# Strand, helix and loop contacts with a nuclear transport factor 2 family protein

A strand edge offers backbone hydrogen bonds, but water satisfies those too, so a binder must also fit the side chains around it. That is the problem posed by this nuclear transport factor 2 family protein, where a strand runs beside an N-terminal helix carrying aromatic, polar and charged groups. All structures here are computed, and every verdict on binding is a prediction from a modeled interface score.

Target sequence: MSDFAGVQDVLRKYFDALYTCDVDLLAEVFHPRAIYATADETPPLYRDMPTYFEVVRGRTPPAASADPRRDIIDEIAFAGDNAAAARVRCTLGARDFVDLLTLVREDGRWRIIAKVFQIIEKG

Starting binder, a 64-residue miniprotein: NPNRPSYVRYILYDDDGEIVLTLSVIGPDGELSADDRRALVEQLGVVLAEITDSDGNTRRERLR

Predicted starting complex, target first:
Amino acid sequence: MSDFAGVQDVLRKYFDALYTCDVDLLAEVFHPRAIYATADETPPLYRDMPTYFEVVRGRTPPAASADPRRDIIDEIAFAGDNAAAARVRCTLGARDFVDLLTLVREDGRWRIIAKVFQIIEKG
Amino acid sequence: NPNRPSYVRYILYDDDGEIVLTLSVIGPDGELSADDRRALVEQLGVVLAEITDSDGNTRRERLR
Repeated sequence: MSDFAGVQDVLRKYFDALYTCDVDLLAEVFHPRAIYATADETPPLYRDMPTYFEVVRGRTPPAASADPRRDIIDEIAFAGDNAAAARVRCTLGARDFVDLLTLVREDGRWRIIAKVFQIIEKG
Repeated sequence: NPNRPSYVRYILYDDDGEIVLTLSVIGPDGELSADDRRALVEQLGVVLAEITDSDGNTRRERLR
């Protein structure tokens, strides 16, 4: 019954992976079947995990310029033992993000199965 | 429907009185595990929970 702690650990790793562009860590926290979607780009972005990971691999990490971090978990909702949703915020460079993340637990392991998000330009 | 979803909602506060997390469990009533309580206290600085059950009854519980 450490569902909060388990989900929190995945979310912390998610934030760390994006800050450092650590694709191996990112692959640990995403389900292989996960979807990535935002309608805040033109055209909207829909990516599978291999595509998303290659995009992250090609980024200059925010950590390289010691960019300020603001990683916030606002809400976690559990549906039974094996499903969760989280609303989180993070800052990566000039952008703020509000992520709606859906997670599944399989064999005691939480992983993100959907990332649907808002992009906020800071100026 | 006798299996209608029910939930317990925690509004979690730090020692400054600020909300640091809203946590919901959809399904049969559940309690936070000892590990979850420890993580909330140690990692988020939670001191107080406002807990609303599926019947809408609210109580407060100190975690620290």

The binder's second strand pairs with the target's strand from Asp74 to Phe78, and its helix lies against target Phe4. Every substitution is in the binder. Each variant is built on and compared with the reference, meaning the best design so far.

## The paired strand and the start of the helix

Q: On the binder's strand, Leu23 rests against target Ile76 and Phe78, and Val25 against Phe78. What do Leu23Ile and Val25Ile do together?

A: Predicted affinity rises, and this variant becomes the reference. Ile23 contacts target Phe4 and Phe78, Ile25 touches target Ser2, and binder Leu21 adds a contact with target Asp74. Isoleucine favors strands and may fit better between the aromatic rings, but neither substitution can be credited separately.

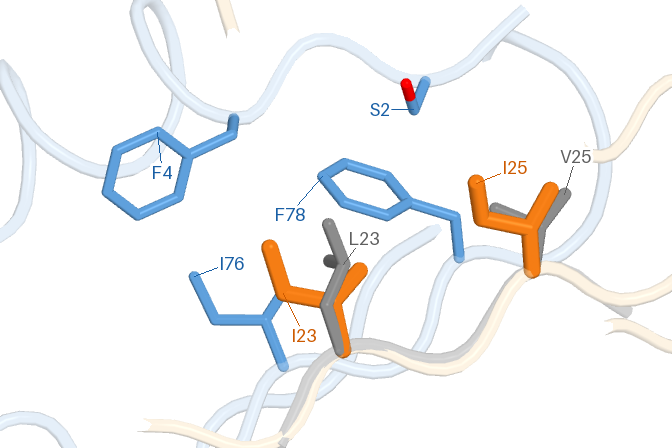
Leu23Ile and Val25Ile near target Ser2, Phe4, Ile76 and Phe78, with old side chains gray, new ones orange and target residues blue. Throughout, dashed lines are the polar contacts of just the one model drawn; the text goes by what most predictions agree on, which may be fewer bonds.

Q: Binder Asp36, in the helix, hydrogen-bonds to target Ser2 and the backbone of Phe4 and Ala5, while lying near the like-charged Asp3. How does Asp36Asn fare?

A: It is expected to hurt. Asn36 still touches target Phe4 but loses the hydrogen bonds. Backbone NH groups at the start of a helix welcome a negative charge, which probably outweighs any repulsion from Asp3.

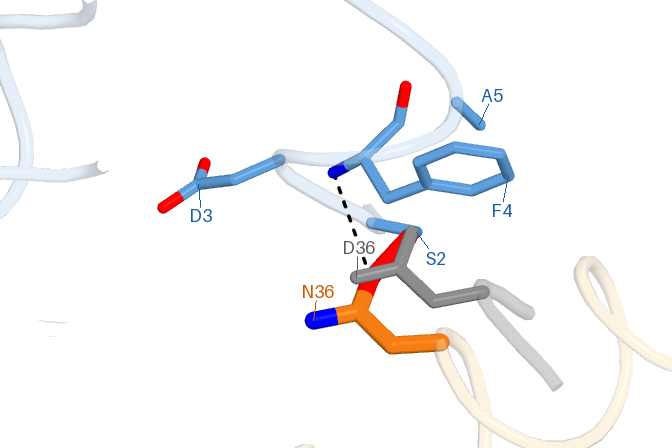
Asp36Asn beside target Ser2, Asp3, Phe4 and Ala5.

Q: Binder Ser24 pairs through its backbone with target Ile76 and Phe78 and touches Ala77. What follows from Ser24Val?

A: The variant is superior by the score and takes over as the reference. Val24 has the same partners, while binder Ile26 gains contact with target Ala79 and binder Ser33 forms a backbone hydrogen bond to target Ser2. Valine's preference for strands may steady the pairing, and its methyl groups suit Ala77.

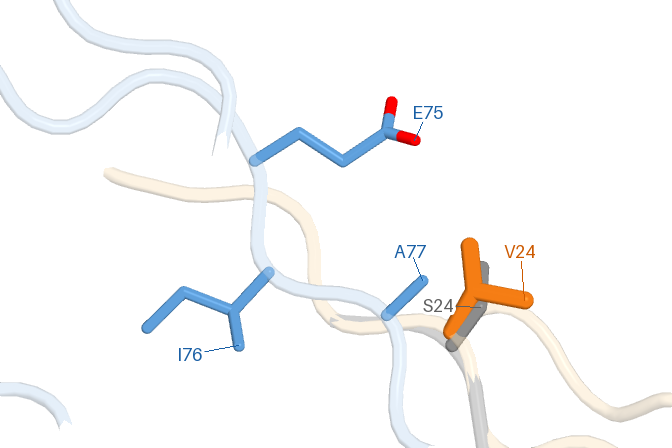
Ser24Val with target Glu75, Ile76 and Ala77.

Q: Binder Thr22 pairs with target Asp74 and Ile76 and touches Glu75, while binder Asp36 hydrogen-bonds to the target's N-terminal segment. What about Thr22Tyr with Asp36Ser?

A: Predicted affinity falls sharply. Tyr22 preserves the strand contacts. Ser36 still bonds to the backbone of target Phe4 and Ala5 but loses Ser2 and Asp3. The missing carboxylate is a plausible cause, though the tyrosine may contribute.

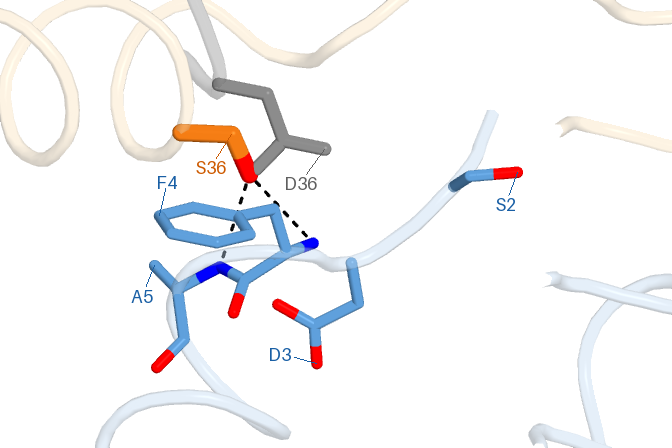
Asp36Ser beside target Ser2, Asp3, Phe4 and Ala5.

## Side chains along the strand

Q: Binder Leu21 nestles among target Phe4, Ile73, Glu75 and Ile76, and binder Ser33, in a loop, has a backbone hydrogen bond to target Ser2. How do Leu21Lys and Ser33Lys perform?

A: The pair is computed to be strongly unfavorable, and the binder can no longer be placed reliably on the target. A charge in Leu21's largely nonpolar surroundings is the likelier problem, although the two substitutions are not separated.

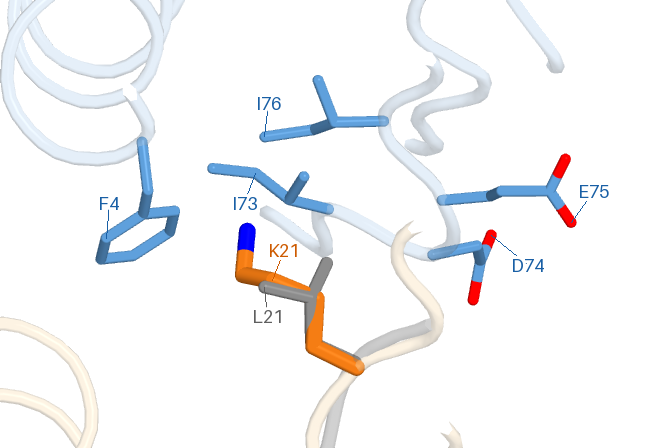
Leu21Lys, overlaid on the earlier design's pose, with target Phe4, Ile73, Asp74, Glu75 and Ile76.

Q: Binder Ile26 makes a backbone hydrogen bond with target Phe78 and lies against Phe78 and Ala79. What is the effect of Ile26Val?

A: The variant is inferior by the score. Val26 keeps the hydrogen bond and the Ala79 contact but no longer packs against Phe78, suggesting that the shorter side chain lacks the reach.

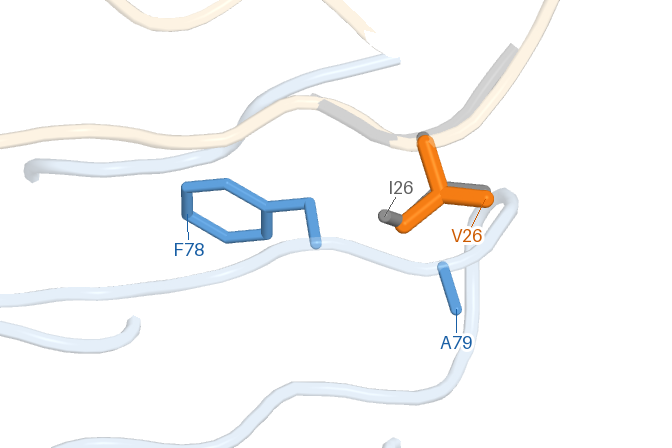
Ile26Val next to target Phe78 and Ala79.

Q: Binder Ile23 sits against target Phe4 and Phe78. What happens with Ile23Lys?

A: It is expected to hurt badly, and no dependable bound arrangement emerges. Burying lysine between these rings would probably strip water from its charge without supplying an acidic partner.

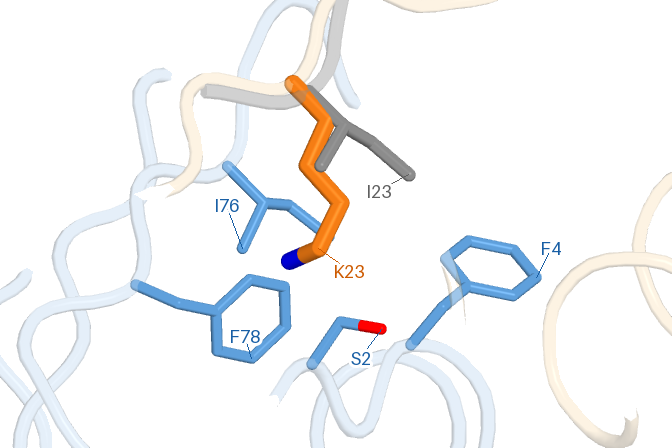
Ile23Lys, overlaid on the earlier design's pose, with target Ser2, Phe4, Ile76 and Phe78.

Q: Binder Ile26 covers target Phe78 and Ala79 with a nonpolar side chain. How does Ile26Ser compare?

A: Predicted affinity falls. Ser26 retains the strand pairing and adds a hydrogen bond to the backbone of target Phe78, but the packing on both residues disappears. As with valine, lost nonpolar contact seems responsible, and the extra bond does not compensate.

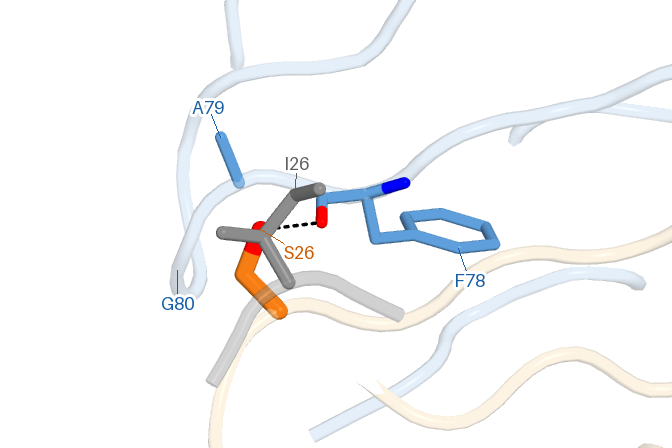
Ile26Ser near target Phe78, Ala79 and Gly80.

## The helix and its neighbors

Q: In the binder's helix, Gln43 hydrogen-bonds to target Arg12. What does Gln43Arg bring?

A: It is computed to be favorable, and the variant becomes the reference. Arg43 touches target Ala5, hydrogen-bonds to Gln8 and forms a salt bridge with Asp9. These gains apparently outweigh the nearby positive charge of target Arg12 and the loss of hydrogen bonds from binder Ser33 to target Ser2 and binder Asp36 to target Ala5.

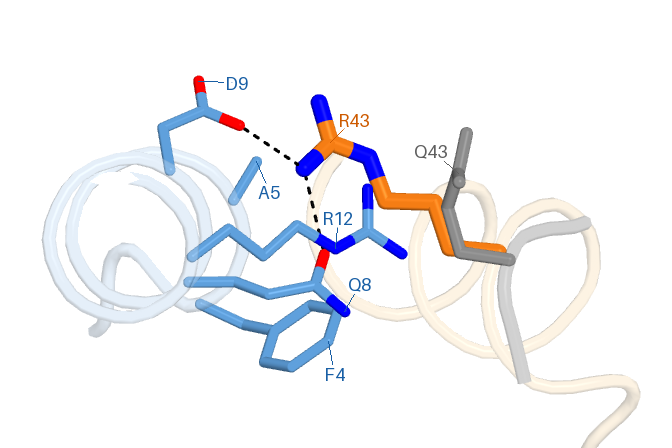
Gln43Arg among target Phe4, Ala5, Gln8, Asp9 and Arg12.

Q: Binder Val24 pairs with the target's strand and touches its Glu75 and Ala77, while binder Leu44, in the helix, contacts target Phe4. What results from Val24Ile with Leu44Lys?

A: Predicted affinity is essentially unchanged, so the reference stays. Both new residues keep their predecessors' partners, though binder Leu21 loses contact with target Glu75. Isoleucine resembles valine, and lysine's hydrocarbon stem may stand in for leucine.

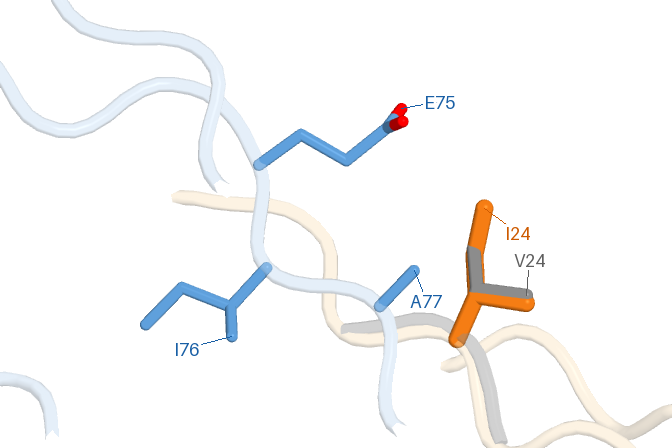
Val24Ile with target Glu75, Ile76 and Ala77.

Q: Binder Asp36 hydrogen-bonds to target Ser2 and the backbone of Asp3 and Phe4, and binder Arg43 engages target Gln8 and Asp9. How do Asp36Tyr and Arg43Gln fare?

A: The variant is far inferior by the score, and its position on the target becomes uncertain. Gln43 merely restores the previous reference's residue, so suspicion falls mainly on Tyr36, whose bulky ring is a poor substitute for a compact carboxylate.

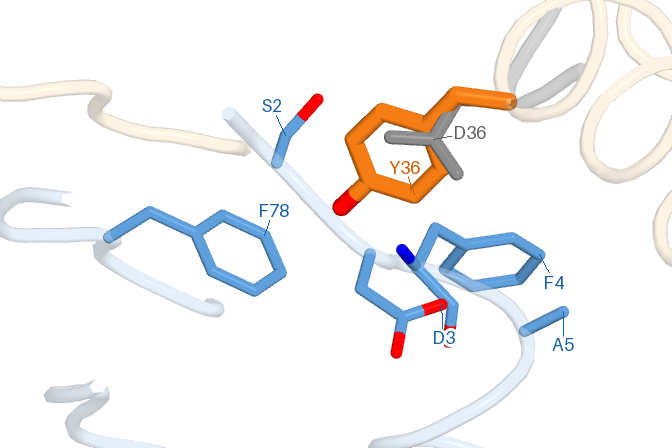
Asp36Tyr, overlaid on the earlier design's pose, with target Ser2, Asp3, Phe4, Ala5 and Phe78.

Q: Binder Glu31, in the loop, only grazes target Ser2, whereas binder Asp36 bonds to the target from Ser2 to Phe4. What is predicted for Glu31Ser with Asp36His?

A: A steep drop in computed affinity. Ser31 makes no consistent contact, His36 touches target Ser2 and Phe78 without hydrogen bonding, and binder Ile23 loses target Phe4. Given how little Glu31 contacts, the histidine is the more probable cause.

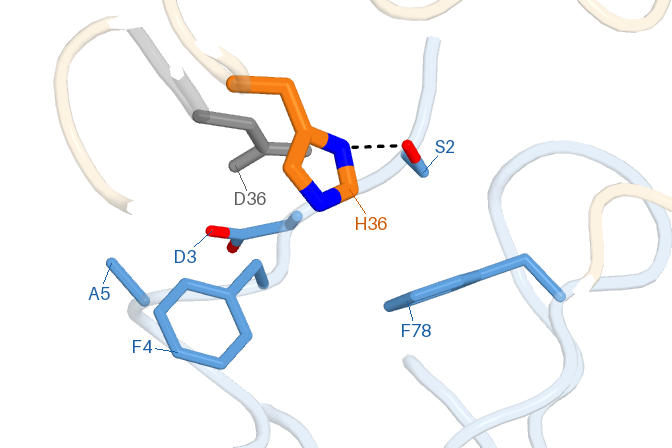
Asp36His near target Ser2, Asp3, Phe4, Ala5 and Phe78.

Q: Binder Ser33 brushes target Met1 and Ser2, and binder Arg43 contacts target Ala5, Gln8 and Asp9. What do Ser33Tyr and Arg43Lys do?

A: Together they are expected to hurt greatly. Tyr33 finds no stable partner, and Lys43 only skims target Gln8, with no salt bridge. Arginine's reach and broad hydrogen-bonding tip may matter beyond its charge, but the tyrosine could share the blame.

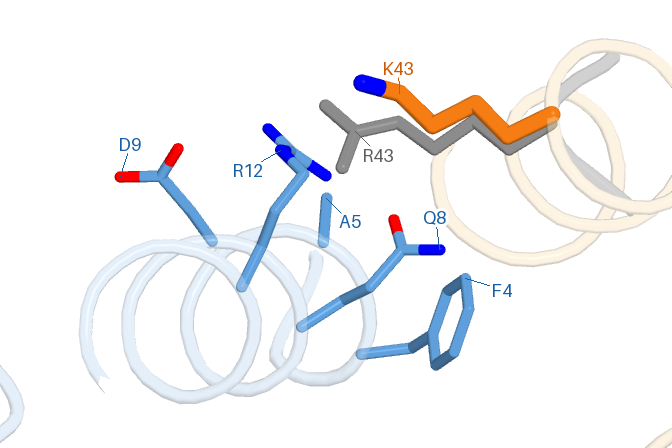
Arg43Lys with target Phe4, Ala5, Gln8, Asp9 and Arg12.

## The loop and the flanks of the site

Q: Binder Glu31 has a marginal contact with target Ser2. What does Glu31Asp do?

A: The variant is about level by the score and is not carried forward. Asp31 is just as peripheral, so shortening this side chain probably disturbs little.

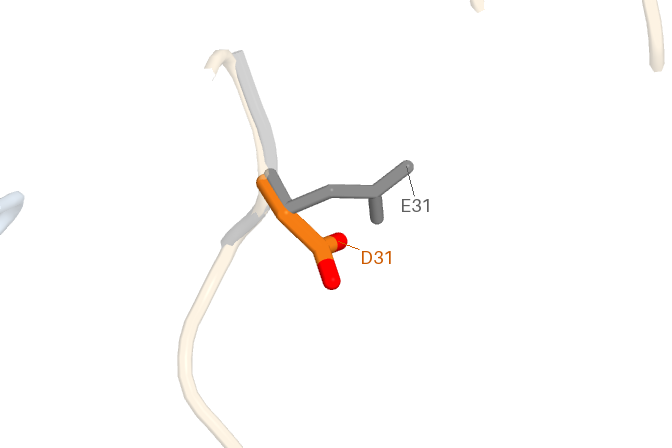
Glu31Asp, with no target residue near enough to be drawn.

Q: Binder Ile26 pairs with target Phe78 and packs against it and Ala79. How does Ile26Met perform?

A: Predicted affinity holds roughly steady, and Ile26 stays. Met26 preserves the backbone bond and both packing partners. Alongside the valine and serine results, this suggests that the position needs nonpolar reach more than branching.

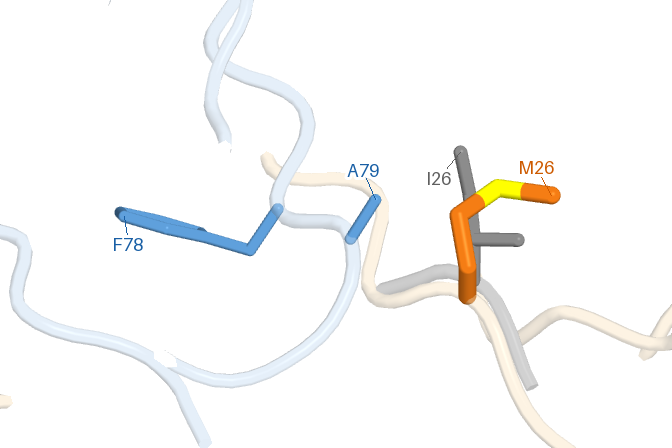
Ile26Met next to target Phe78 and Ala79.

Q: Binder Leu44 leans on target Phe4. What happens when Leu44Lys is made alone?

A: It is computed to be about neutral, leaving the reference in place. Lys44 still touches target Phe4, and binder Leu21 again loses target Glu75. Unlike position 23, this spot may let lysine keep its charged tip in water.

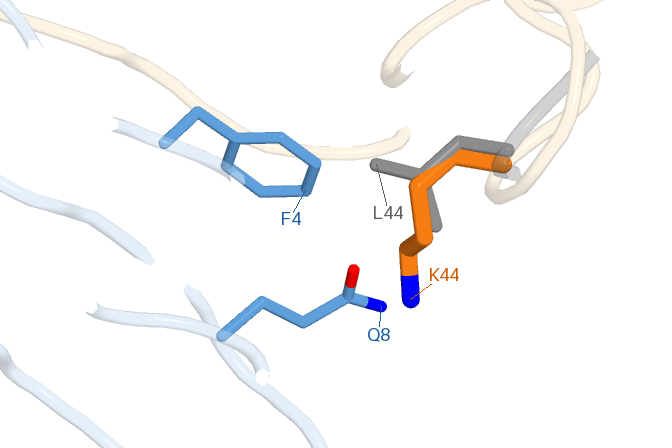
Leu44Lys near target Phe4 and Gln8.

Q: Binder Ile26 lies against target Phe78 and Ala79, and binder Asp36 hydrogen-bonds to target Ser2, Asp3 and Phe4. What comes of Ile26Tyr with Asp36Tyr?

A: The combination is computed to be highly unfavorable. Tyr26 keeps its backbone bond but loses its packing. Tyr36 touches target Ser2, Asp3, Phe4 and Phe78, yet makes no hydrogen bonds. Either loss could contribute, and added bulk does not appear to replace a specific fit.

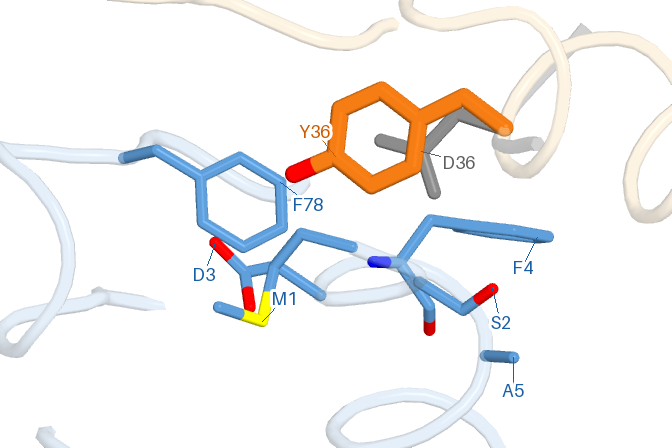
Asp36Tyr among target Met1, Ser2, Asp3, Phe4, Ala5 and Phe78.

Q: Binder Glu31 lightly touches target Ser2. How does a charge reversal, Glu31Arg, fare?

A: Predicted affinity scarcely moves, and Glu31 is retained. Arg31 makes the same faint contact. With either charge tolerated, this side chain probably faces mostly solvent.

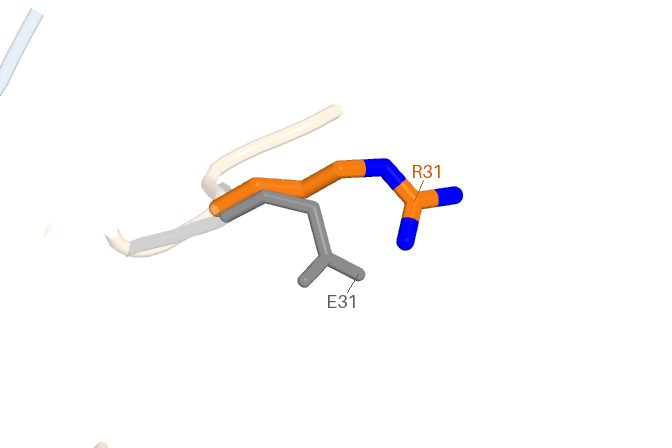
Glu31Arg, with no target residue within drawing range.

Q: Binder Leu32, also in the loop, sits just within reach of target Ser2. What is the effect of Leu32Ile?

A: The variant is comparable by the score and is not adopted. Ile32 remains marginal, and binder Ser33 regains its backbone hydrogen bond to target Ser2. That exposed bond seems to add little.

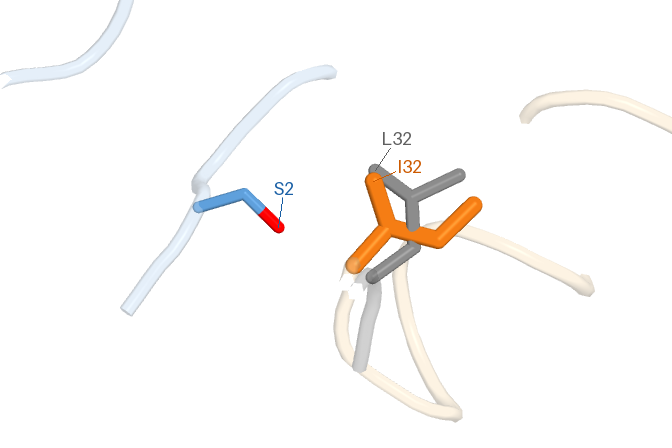
Leu32Ile near target Ser2.

## What the predictions favor at this site

The best design overall carries Leu23Ile, Val25Ile, Ser24Val and Gln43Arg. Its predicted affinity is far above the starting binder's, and its interface is modeled with confidence.

Final binder: NPNRPSYVRYILYDDDGEIVLTIVIIGPDGELSADDRRALVERLGVVLAEITDSDGNTRRERLR

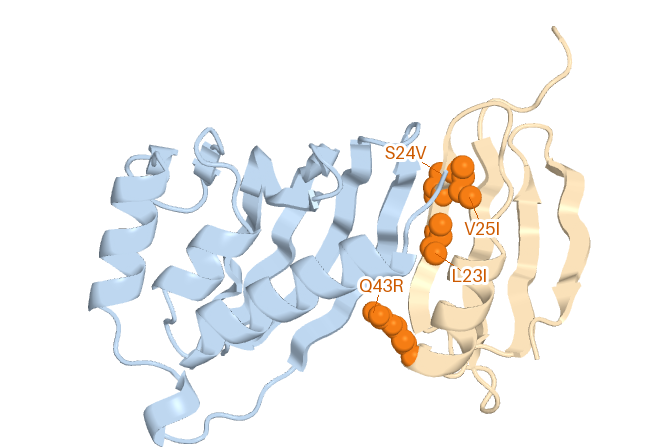
The whole final complex, with the target pale blue, the binder pale orange and side chains that differ from the start as orange spheres.

The predictions favor a strand that pairs with target Asp74, Ile76 and Phe78 through binder positions 22, 24 and 26. Position 24 suits a branched, nonpolar residue such as valine, and position 26 suits isoleucine or methionine, long enough to cover target Phe78 and Ala79. Binder Leu21, Ile23, Ala39, Leu40 and Leu44 form a nonpolar cradle around target Phe4, with Ile23 also reaching Phe78.

On the binder's helix, the predictions favor aspartate at 36, bonding to the start of the target's helix, and arginine at 43, reaching target Gln8 and Asp9. Binder positions 31, 32 and 44 tolerate the alternatives tried singly, without predicted gain.

The changes to avoid are lysine at binder position 23, a short side chain at 26 and replacement of Asp36. Lysine at 21 or 43 and tyrosine at 26 also look risky, though each is seen only alongside another substitution.